# Fitting a nanobody to a DUF5348 protein

How can a binder's flexible loops grip a surface that mixes aromatic, aliphatic and charged groups? The strands and loops of the DUF5348 domain-containing protein from Psychrobacillus pose this problem. Covering nonpolar groups is generally favorable, but polar groups that lose their water need new partners.

Target sequence: MIGLLTKNSQGRYAFYNGFYFKTGDAIEIKLDYYHWVQTIIKQKDEDYYLKDFPNLKIEGLTARKVV

Starting nanobody (VHH): QVQLVESGGGSVQAGGSLRLSCAASGNTSSISLMGWFRQAPGKEREGVAALFVGTGVTYYADSVKGRFTVSLDNAKNTVYLQMNSLKPEDTALYYCAALSGSGGSLSMSHGTFDYWGQGTQVTVSA

Predicted structure:
Amino acid sequence: MIGLLTKNSQGRYAFYNGFYFKTGDAIEIKLDYYHWVQTIIKQKDEDYYLKDFPNLKIEGLTARKVV
Amino acid sequence: QVQLVESGGGSVQAGGSLRLSCAASGNTSSISLMGWFRQAPGKEREGVAALFVGTGVTYYADSVKGRFTVSLDNAKNTVYLQMNSLKPEDTALYYCAALSGSGGSLSMSHGTFDYWGQGTQVTVSA
């Protein structure tokens, strides 16, 4: 499952189909057409960040579920 | 095999600017993430900025956000770090780094980056 991340009405980052990520979930972020980097979505002060890129804006990133 | 060569380091007064360059050579077609790290004497190496090669997405540490800009010249396989409004605390040895793979998912679990340059010294005087 691949899509653009947007913050939903509950403040979680989600795909347009309703799937959303929870604190501690593994997530893959697109580097290019063929390459993805796996990291972990974490929570601080009721907002979310990526463990390996804590200052990277999550809104609008292309991501996929880790199977 | 990838080789990374940094250049552009030097000494500058606080408030000044420098531009670092990192030229990549060798098997560069598999590079998907390039970044800049720095290490001051007696401190741990820290990430400064990174660029996701195919998407152009950029990452910056809080300490440099708004002052530093990472960019890529694909034709030259060269990543740049433009450093503005330099402070004495920016004094460090700056390293270029690259992450590569043959496709699929790349792991962050054992060193984010596979390739490292030799480093270029940046010194900012008060």

All structures and changes in binding here come from computation, not experiment. Residues are numbered sequentially along each chain, without an antibody scheme. Replacements are always in the binder, whose variable loops are CDR1, CDR2 and CDR3. Each mutant is built on the running best and compared with it. Initially that is the starting nanobody, which has no reliably predicted placement on the target.

## T55R+V57F+G101H+L106E

What happens when CDR2 gains arginine and phenylalanine, and CDR3 histidine and glutamate?

Result: The modelled interaction gets weaker. The replacements add bulk and charge, but neither design has a dependable pose, so contacts cannot explain the loss.

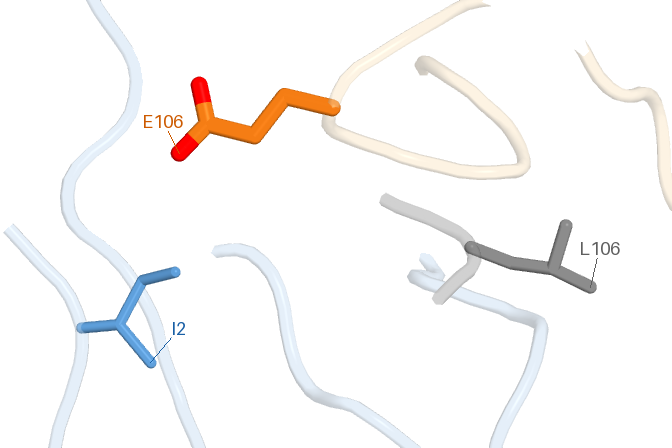
L106E near target Ile2, with the old binder laid onto the new pose; close-ups show old side chains in gray, new ones in orange and target residues in blue. Each close-up shows one of several predicted models, with close polar atoms joined by dashes; a bond that most other predictions lack is treated as absent in the text.

## G54Y+G103T

What comes of giving side chains to a glycine in CDR2 and another in CDR3?

Result: A weaker modelled interaction follows. Replacing glycine restricts the shapes a loop can take, though with the placement uncertain, the cause remains open.

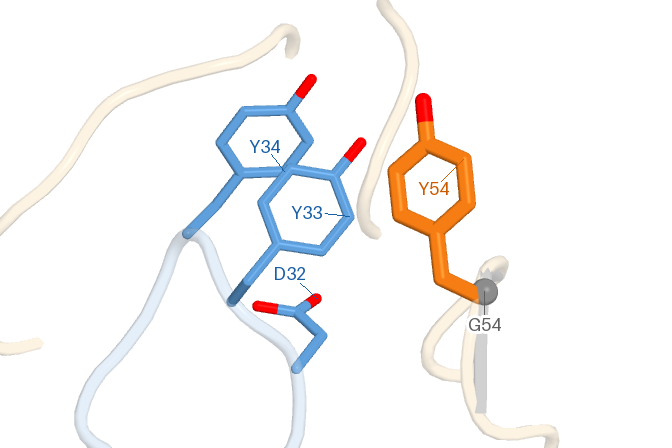
G54Y beside target Asp32, Tyr33 and Tyr34, with the old binder laid onto the new pose.

## L33Y+F52M+T58M+S105I

How does the binder fare with tyrosine in CDR1, two methionines in CDR2 and isoleucine in CDR3?

Result: This mutant weakens the modelled interaction. It also lacks a trustworthy pose, and no single replacement can be blamed.

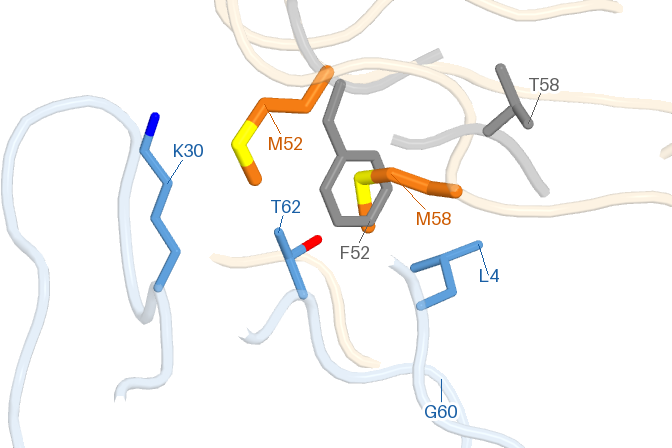
F52M+T58M near target Leu4, Lys30, Gly60 and Thr62, with the old binder superposed on the new pose.

## G104E+T112S

What if CDR3 gains a negative charge and loses a methyl group?

Result: The modelled interaction is weaker. The docking is too uncertain to show whether the glutamate finds a partner.

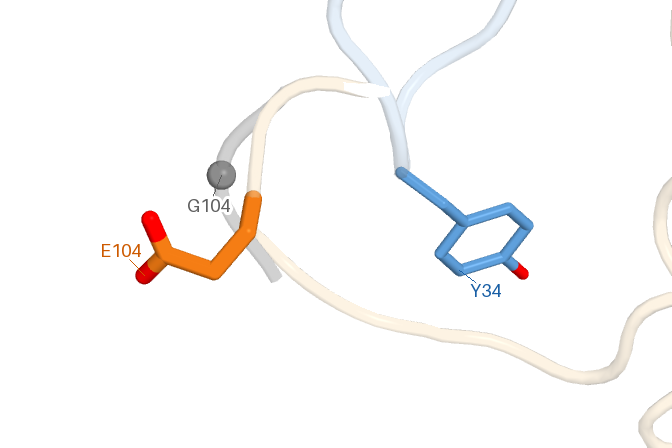
G104E with target Tyr34.

## G103L+G104E

How does that glutamate do with a leucine next to it in CDR3?

Result: The pair weakens the modelled interaction. Losing adjacent glycines probably stiffens the loop, but no reliable contacts support an explanation.

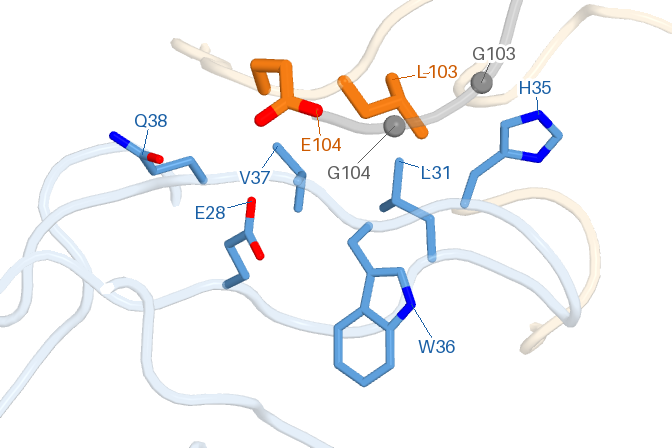
G103L+G104E near target Glu28, Leu31 and His35 through Gln38, with the old binder laid onto the new pose.

## T55S+G103P

What do a smaller hydroxyl side chain in CDR2 and a proline in CDR3 do?

Result: They make the modelled interaction weaker. Proline constrains a backbone that glycine leaves free, although the unsettled pose cannot show whether this matters.

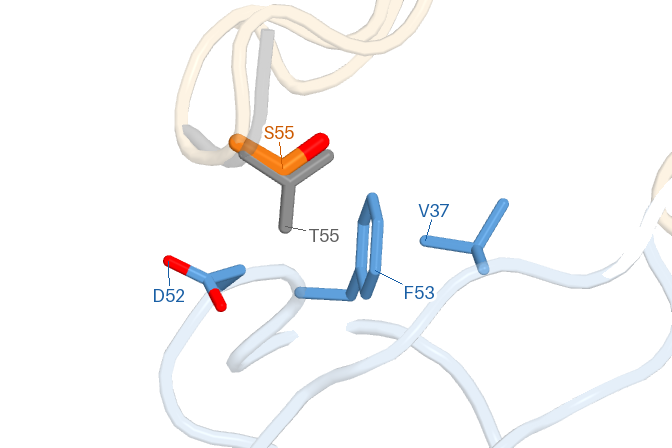
T55S near target Val37, Asp52 and Phe53, with the old binder superposed on the new pose.

## S30E+F52W+V57P+Y59E

What follows when CDR1 takes a glutamate, and CDR2 takes tryptophan, proline and another glutamate?

Result: The modelled interaction weakens, with no credible pose to say why. The starting nanobody remains the running best.

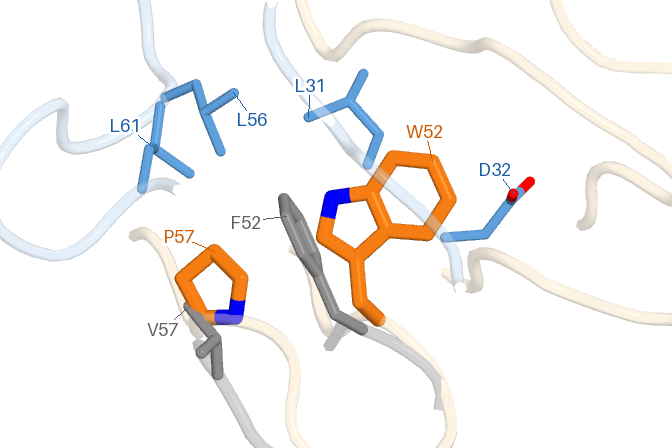
F52W+V57P near target Leu31, Asp32, Leu56 and Leu61, with the old binder laid onto the new pose.

## G54S+Y59S+G101K+L106I

What happens with two serines in CDR2, plus lysine and isoleucine in CDR3?

Result: The modelled interaction gets far stronger, and all four replacements are carried forward. A defined pose now appears. Binder Ile106 lies against target His35 and Val37, while its backbone hydrogen-bonds to the backbones of target Trp36 and Gln38, much as neighboring strands pair. Isoleucine branches at its β-carbon and favors extended backbones, which may suit this arrangement.

Binder Ser59 hydrogen-bonds to the backbone of target Asp52 and touches target Phe53, a close approach that tyrosine might obstruct. Binder Lys101 rests on target Tyr34, and binder Ser54 grazes target Asp32 and Tyr34. The credit belongs to the set, since no replacement is tested alone.

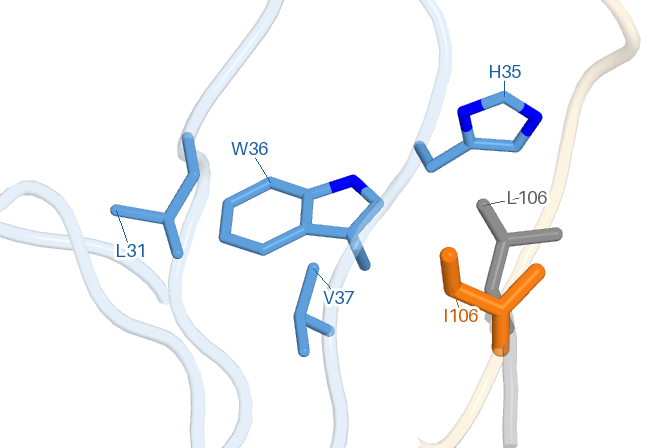
L106I with target Leu31, His35, Trp36 and Val37.

## S59P+S100Y+S102W+I106M

What if CDR2 takes a proline while CDR3 gains two aromatics and a methionine?

Result: The modelled interaction becomes much weaker, and the pose turns uncertain. In the running best, binder Ser59 hydrogen-bonds to target Asp52, while binder Ser102 hydrogen-bonds to target His35 and binder Ser100 brushes it. Proline removes a hydroxyl, the large rings may crowd that histidine, and methionine lacks the branching of Ile106. Any of these could contribute.

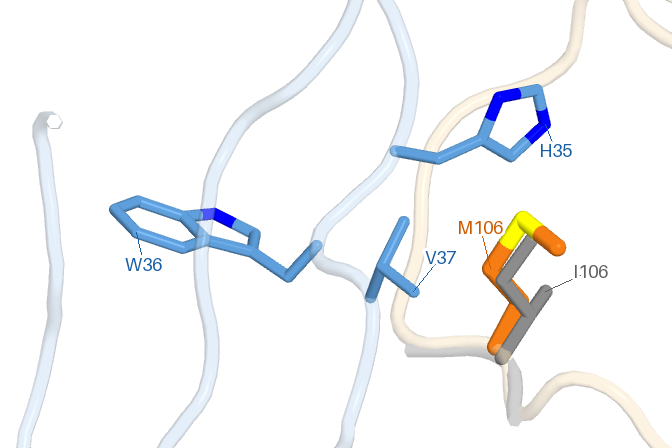
I106M with target His35, Trp36 and Val37.

## S32N+F52W+G104I+S105P

How does the binder respond to larger residues in all three loops and a proline in CDR3?

Result: A far weaker modelled interaction results, without a clear placement. Beforehand, binder Ser32 touches target Tyr34, and binder Phe52 nestles among target Leu31, Asp32, Val37 and Phe53, where tryptophan may not fit. Binder Gly104 pairs with the backbone of target Trp36, and binder Ser105 hydrogen-bonds to target Glu28 and Arg64. Isoleucine followed by proline could distort this stretch.

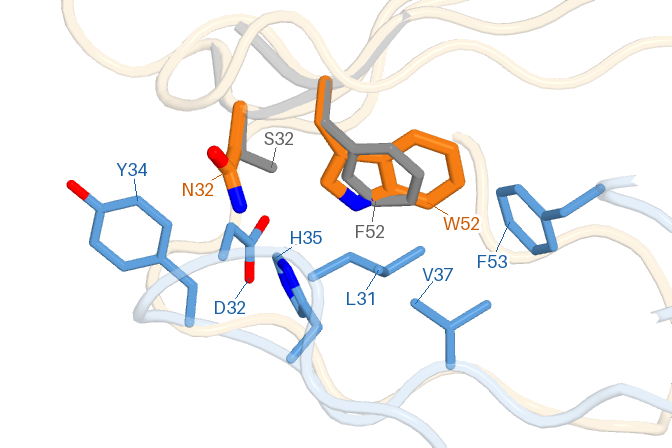
S32N+F52W near target Leu31, Asp32, Tyr34, His35, Val37 and Phe53, with the mutant laid onto the earlier pose.

## T58A+S59D

What do neighboring alanine and aspartate replacements do in CDR2?

Result: They greatly weaken the modelled interaction and unsettle the pose. Binder Thr58 only skims target Phe53, so suspicion falls more on S59D. It would put a carboxylate where a hydroxyl bonds to the backbone of target Asp52, itself acidic. Repulsion is plausible, although the replacements are not separated.

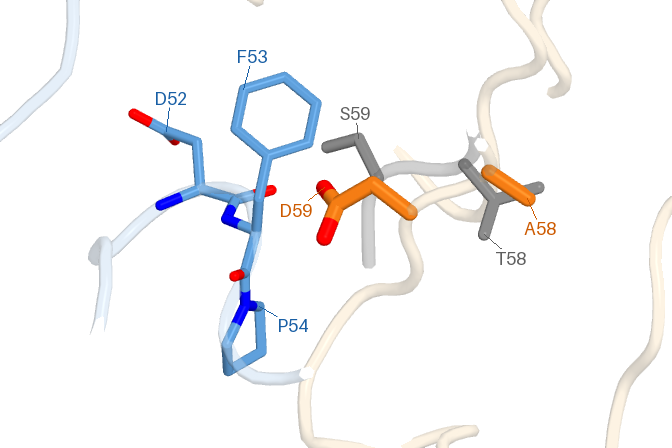
T58A+S59D with target Asp52, Phe53 and Pro54.

## S32R+K101G+G104Y+M108F

What if a positive charge moves from CDR3 to CDR1, and CDR3 gains two rings?

Result: The modelled interaction weakens sharply, leaving no dependable pose. Binder Ser32 and Lys101 both lean on target Tyr34 in the running best; arginine may crowd that ring, while glycine offers it no side chain. The new aromatics might also disturb the backbone pairing at binder position 104, or fit poorly where flexible binder Met108 meets target Val37, Asp52 and Phe53.

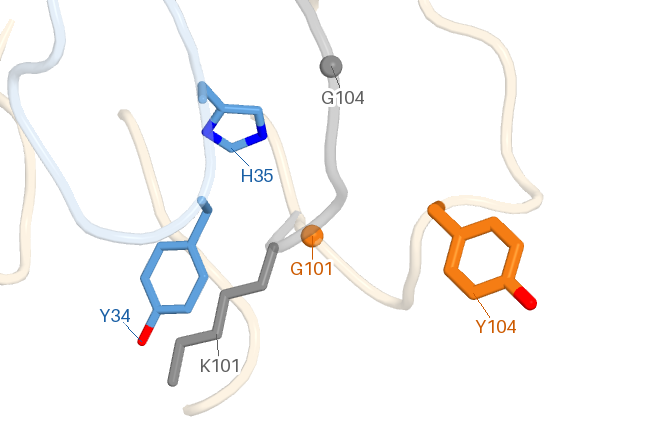
K101G+G104Y near target Tyr34 and His35, with the mutant laid onto the earlier pose.

## T55S+L99Y+S107H+M108S

What comes of shrinking position 55 in CDR2 and 108 in CDR3 while enlarging two other CDR3 residues?

Result: This mutant has a much weaker modelled interaction and no settled placement. Serine probably cannot replace the packing of binder Met108 against target Val37 and Phe53. T55S keeps the hydroxyl that bonds to the backbone of target Leu31, but trims a residue lying against target Asp32. The rings replacing binder Leu99, against target His35, and binder Ser107, just reaching target Gln38, may add crowding.

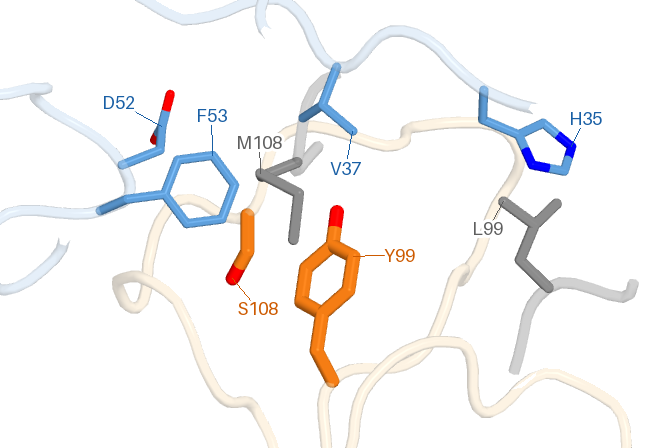
L99Y+M108S with target His35, Val37, Asp52 and Phe53.

## V57I+S105V

What happens when a CDR2 valine grows by one carbon and a CDR3 serine becomes valine?

Result: The modelled interaction gets stronger, and both replacements join the running best. Binder Ile57 keeps valine's contacts with target Leu31 and Phe53 and also reaches target Leu56. Binder Val105 gives up serine's hydrogen bonds to target Glu28 and Arg64, resting against that glutamate instead. Nearby, binder Gly103 gains a backbone hydrogen bond to the backbone of target Tyr34.

Added nonpolar contact and valine's preference for strands may outweigh the lost bonds, though their shares are unknown.

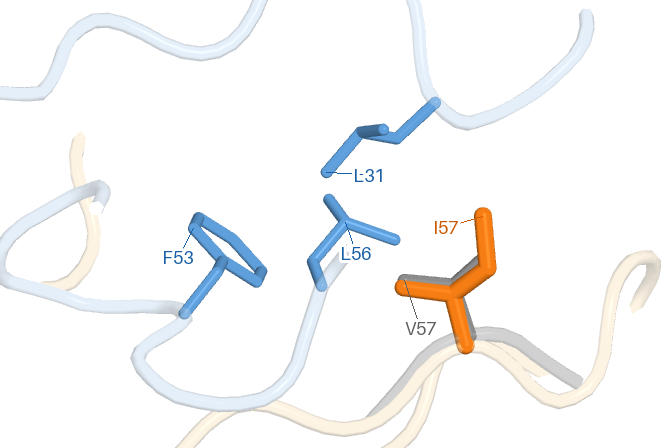
V57I with target Leu31, Phe53 and Leu56.

## I57L+V105Y

How do leucine and tyrosine fare at those same positions?

Result: With them the modelled interaction is far weaker and the pose unreliable. Both remove β-branching. Leucine may fit target Leu31 and Phe53 less well than isoleucine, and tyrosine may be too large for valine's place against target Glu28.

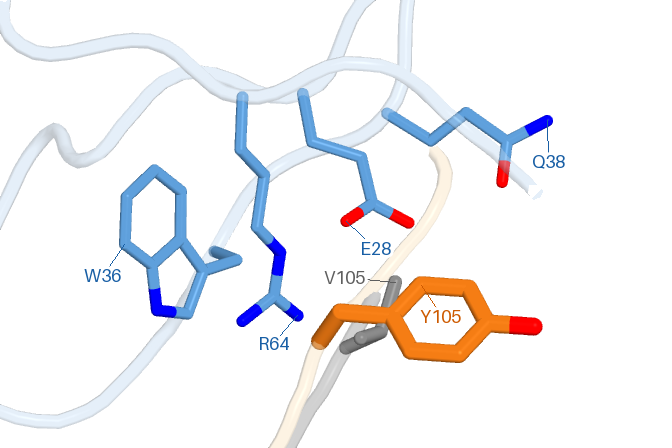
V105Y with target Glu28, Trp36, Gln38 and Arg64.

## L99I+G104E

What follows when CDR3 trades a leucine for its isomer and a glycine for glutamate?

Result: The pair strengthens the modelled interaction and is carried forward. Binder Glu104 keeps glycine's backbone bond to target Trp36, loses the one to target Tyr34, and forms a salt bridge with target Arg64. Binder Ile99 touches target His35 more lightly than leucine does.

That histidine gains hydrogen bonds with binder Ser32 and the backbone of binder Ser100, while losing its bond with binder Ser102. Binder Ile57 and Tyr60 also stop packing against target Leu56 and Pro54, respectively. The salt bridge is a plausible source of the gain, but is not isolated. G104E also appears in two earlier, weaker mutants, so any benefit probably depends on a loop already positioned near the arginine.

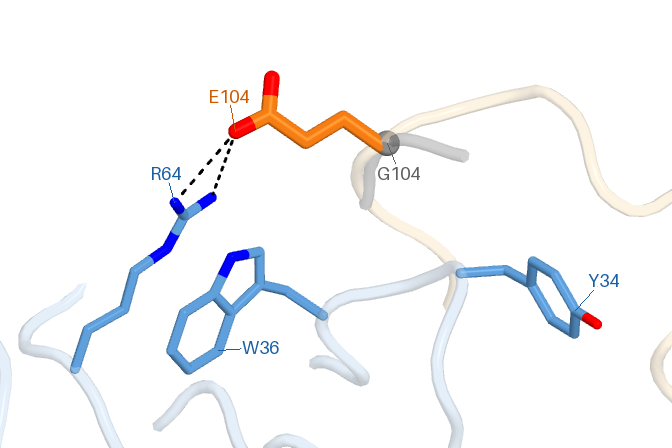
G104E with target Tyr34, Trp36 and Arg64.

## S59N+S107I

What if a CDR2 serine becomes asparagine and a CDR3 serine becomes isoleucine?

Result: The modelled interaction gets much weaker, and the placement becomes doubtful. Asparagine can form hydrogen bonds, but may be too long to copy binder Ser59 against target Asp52 and Phe53. Binder Ser107 hardly meets target Gln38, yet isoleucine there could disturb the adjacent backbone pairing.

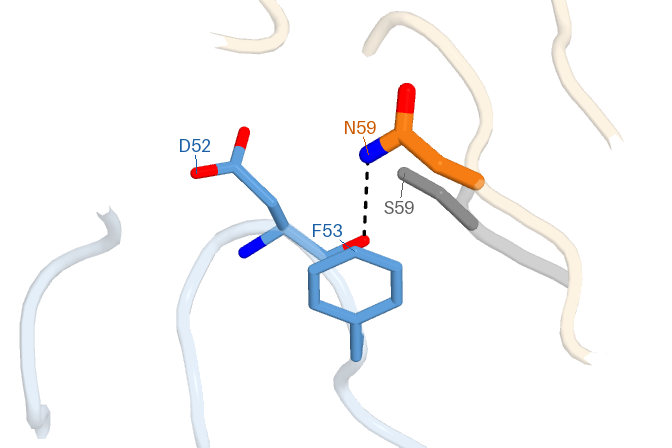
S59N with target Asp52 and Phe53.

## T55L+S59D+E104D+S107D

How does the binder respond to a CDR2 leucine and three aspartates across CDR2 and CDR3?

Result: Its modelled interaction weakens greatly, and no trustworthy pose remains. Leucine lacks the hydroxyl with which binder Thr55 bonds to the backbone of target Leu31. Binder Asp104 keeps glutamate's charge but may fall short of target Arg64. Binder Asp59 again risks repelling target Asp52, and binder Asp107 adds charge near target Gln38.

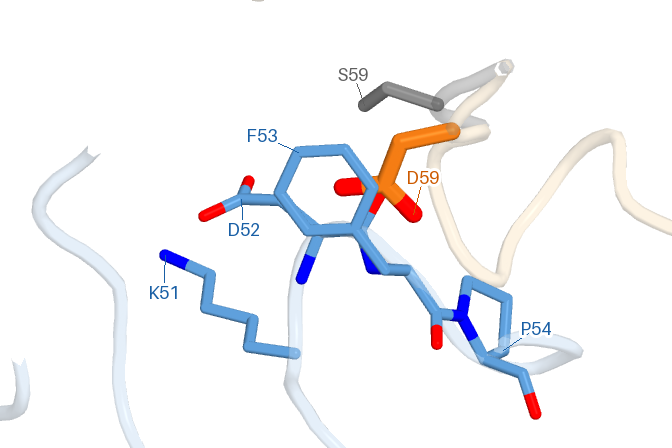
S59D near target Lys51, Asp52, Phe53 and Pro54, with the mutant laid onto the earlier pose.

## S32M+S59Y+I106L+S107Y

What happens when positions 59 and 106 revert to their starting residues, alongside methionine in CDR1 and tyrosine in CDR3?

Result: The modelled interaction is far weaker, with the docking uncertain again. The reversions undo the serine beside target Asp52 and the isoleucine against target His35 and Val37, consistent with a role for them in the earlier gain. However, S32M also removes a hydroxyl bonded to target His35, and S107Y adds bulk near target Gln38, so the blame cannot be assigned.

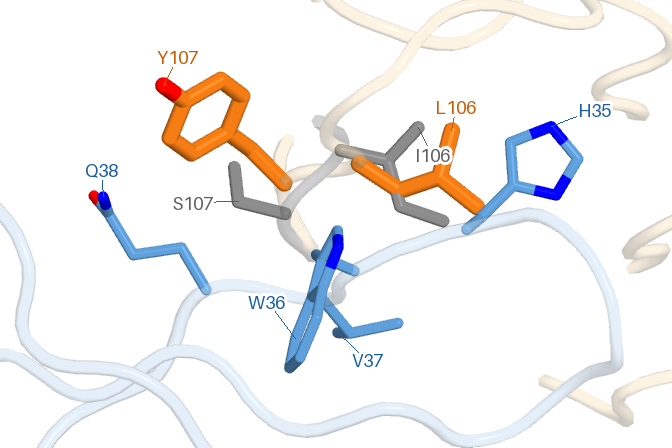
I106L+S107Y with target His35, Trp36, Val37 and Gln38.

## What this target wants from a binder

The best design overall carries G54S+V57I+Y59S+L99I+G101K+G104E+S105V+L106I. Its modelled interaction is far stronger than the starting nanobody's, and its interface is predicted with moderate confidence.

Final sequence: QVQLVESGGGSVQAGGSLRLSCAASGNTSSISLMGWFRQAPGKEREGVAALFVSTGITSYADSVKGRFTVSLDNAKNTVYLQMNSLKPEDTALYYCAAISKSGEVISMSHGTFDYWGQGTQVTVSA

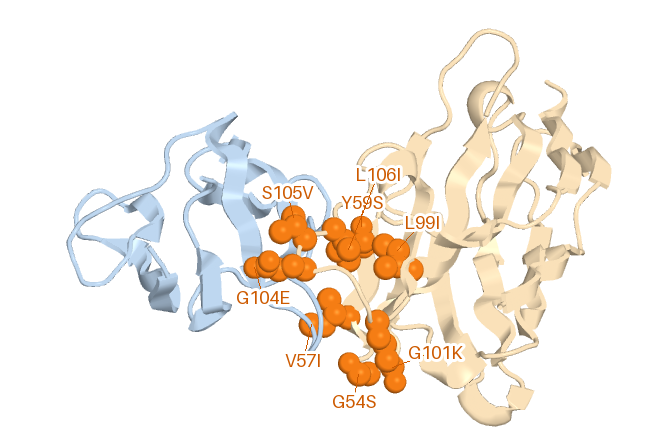
The whole final complex, with the target pale blue, the binder pale orange and side chains that differ from the start as orange spheres.

The predictions favor a CDR3 that pairs its backbone with target Trp36 and Gln38. They favor glutamate at binder position 104, long enough to reach target Arg64, followed by β-branched valine and isoleucine at 105 and 106. Alongside, binder Lys101 covers target Tyr34, and small, polar binder Ser32 hydrogen-bonds to target His35.

For the nonpolar patch of target Leu31, Val37 and Phe53, the predictions favor binder Phe52, Ile57 and Met108. At its edges, the small hydroxyl side chains of binder Thr55 and Ser59 bond to the target's backbone.

The predictions disfavor mutants that replace binder Ser59 with proline or anything larger or acidic, put proline or aromatic rings into positions 104 to 108, or remove β-branching at 57, 105 or 106. Because every mutant combines replacements, these preferences are inferred from patterns and remain untested one residue at a time.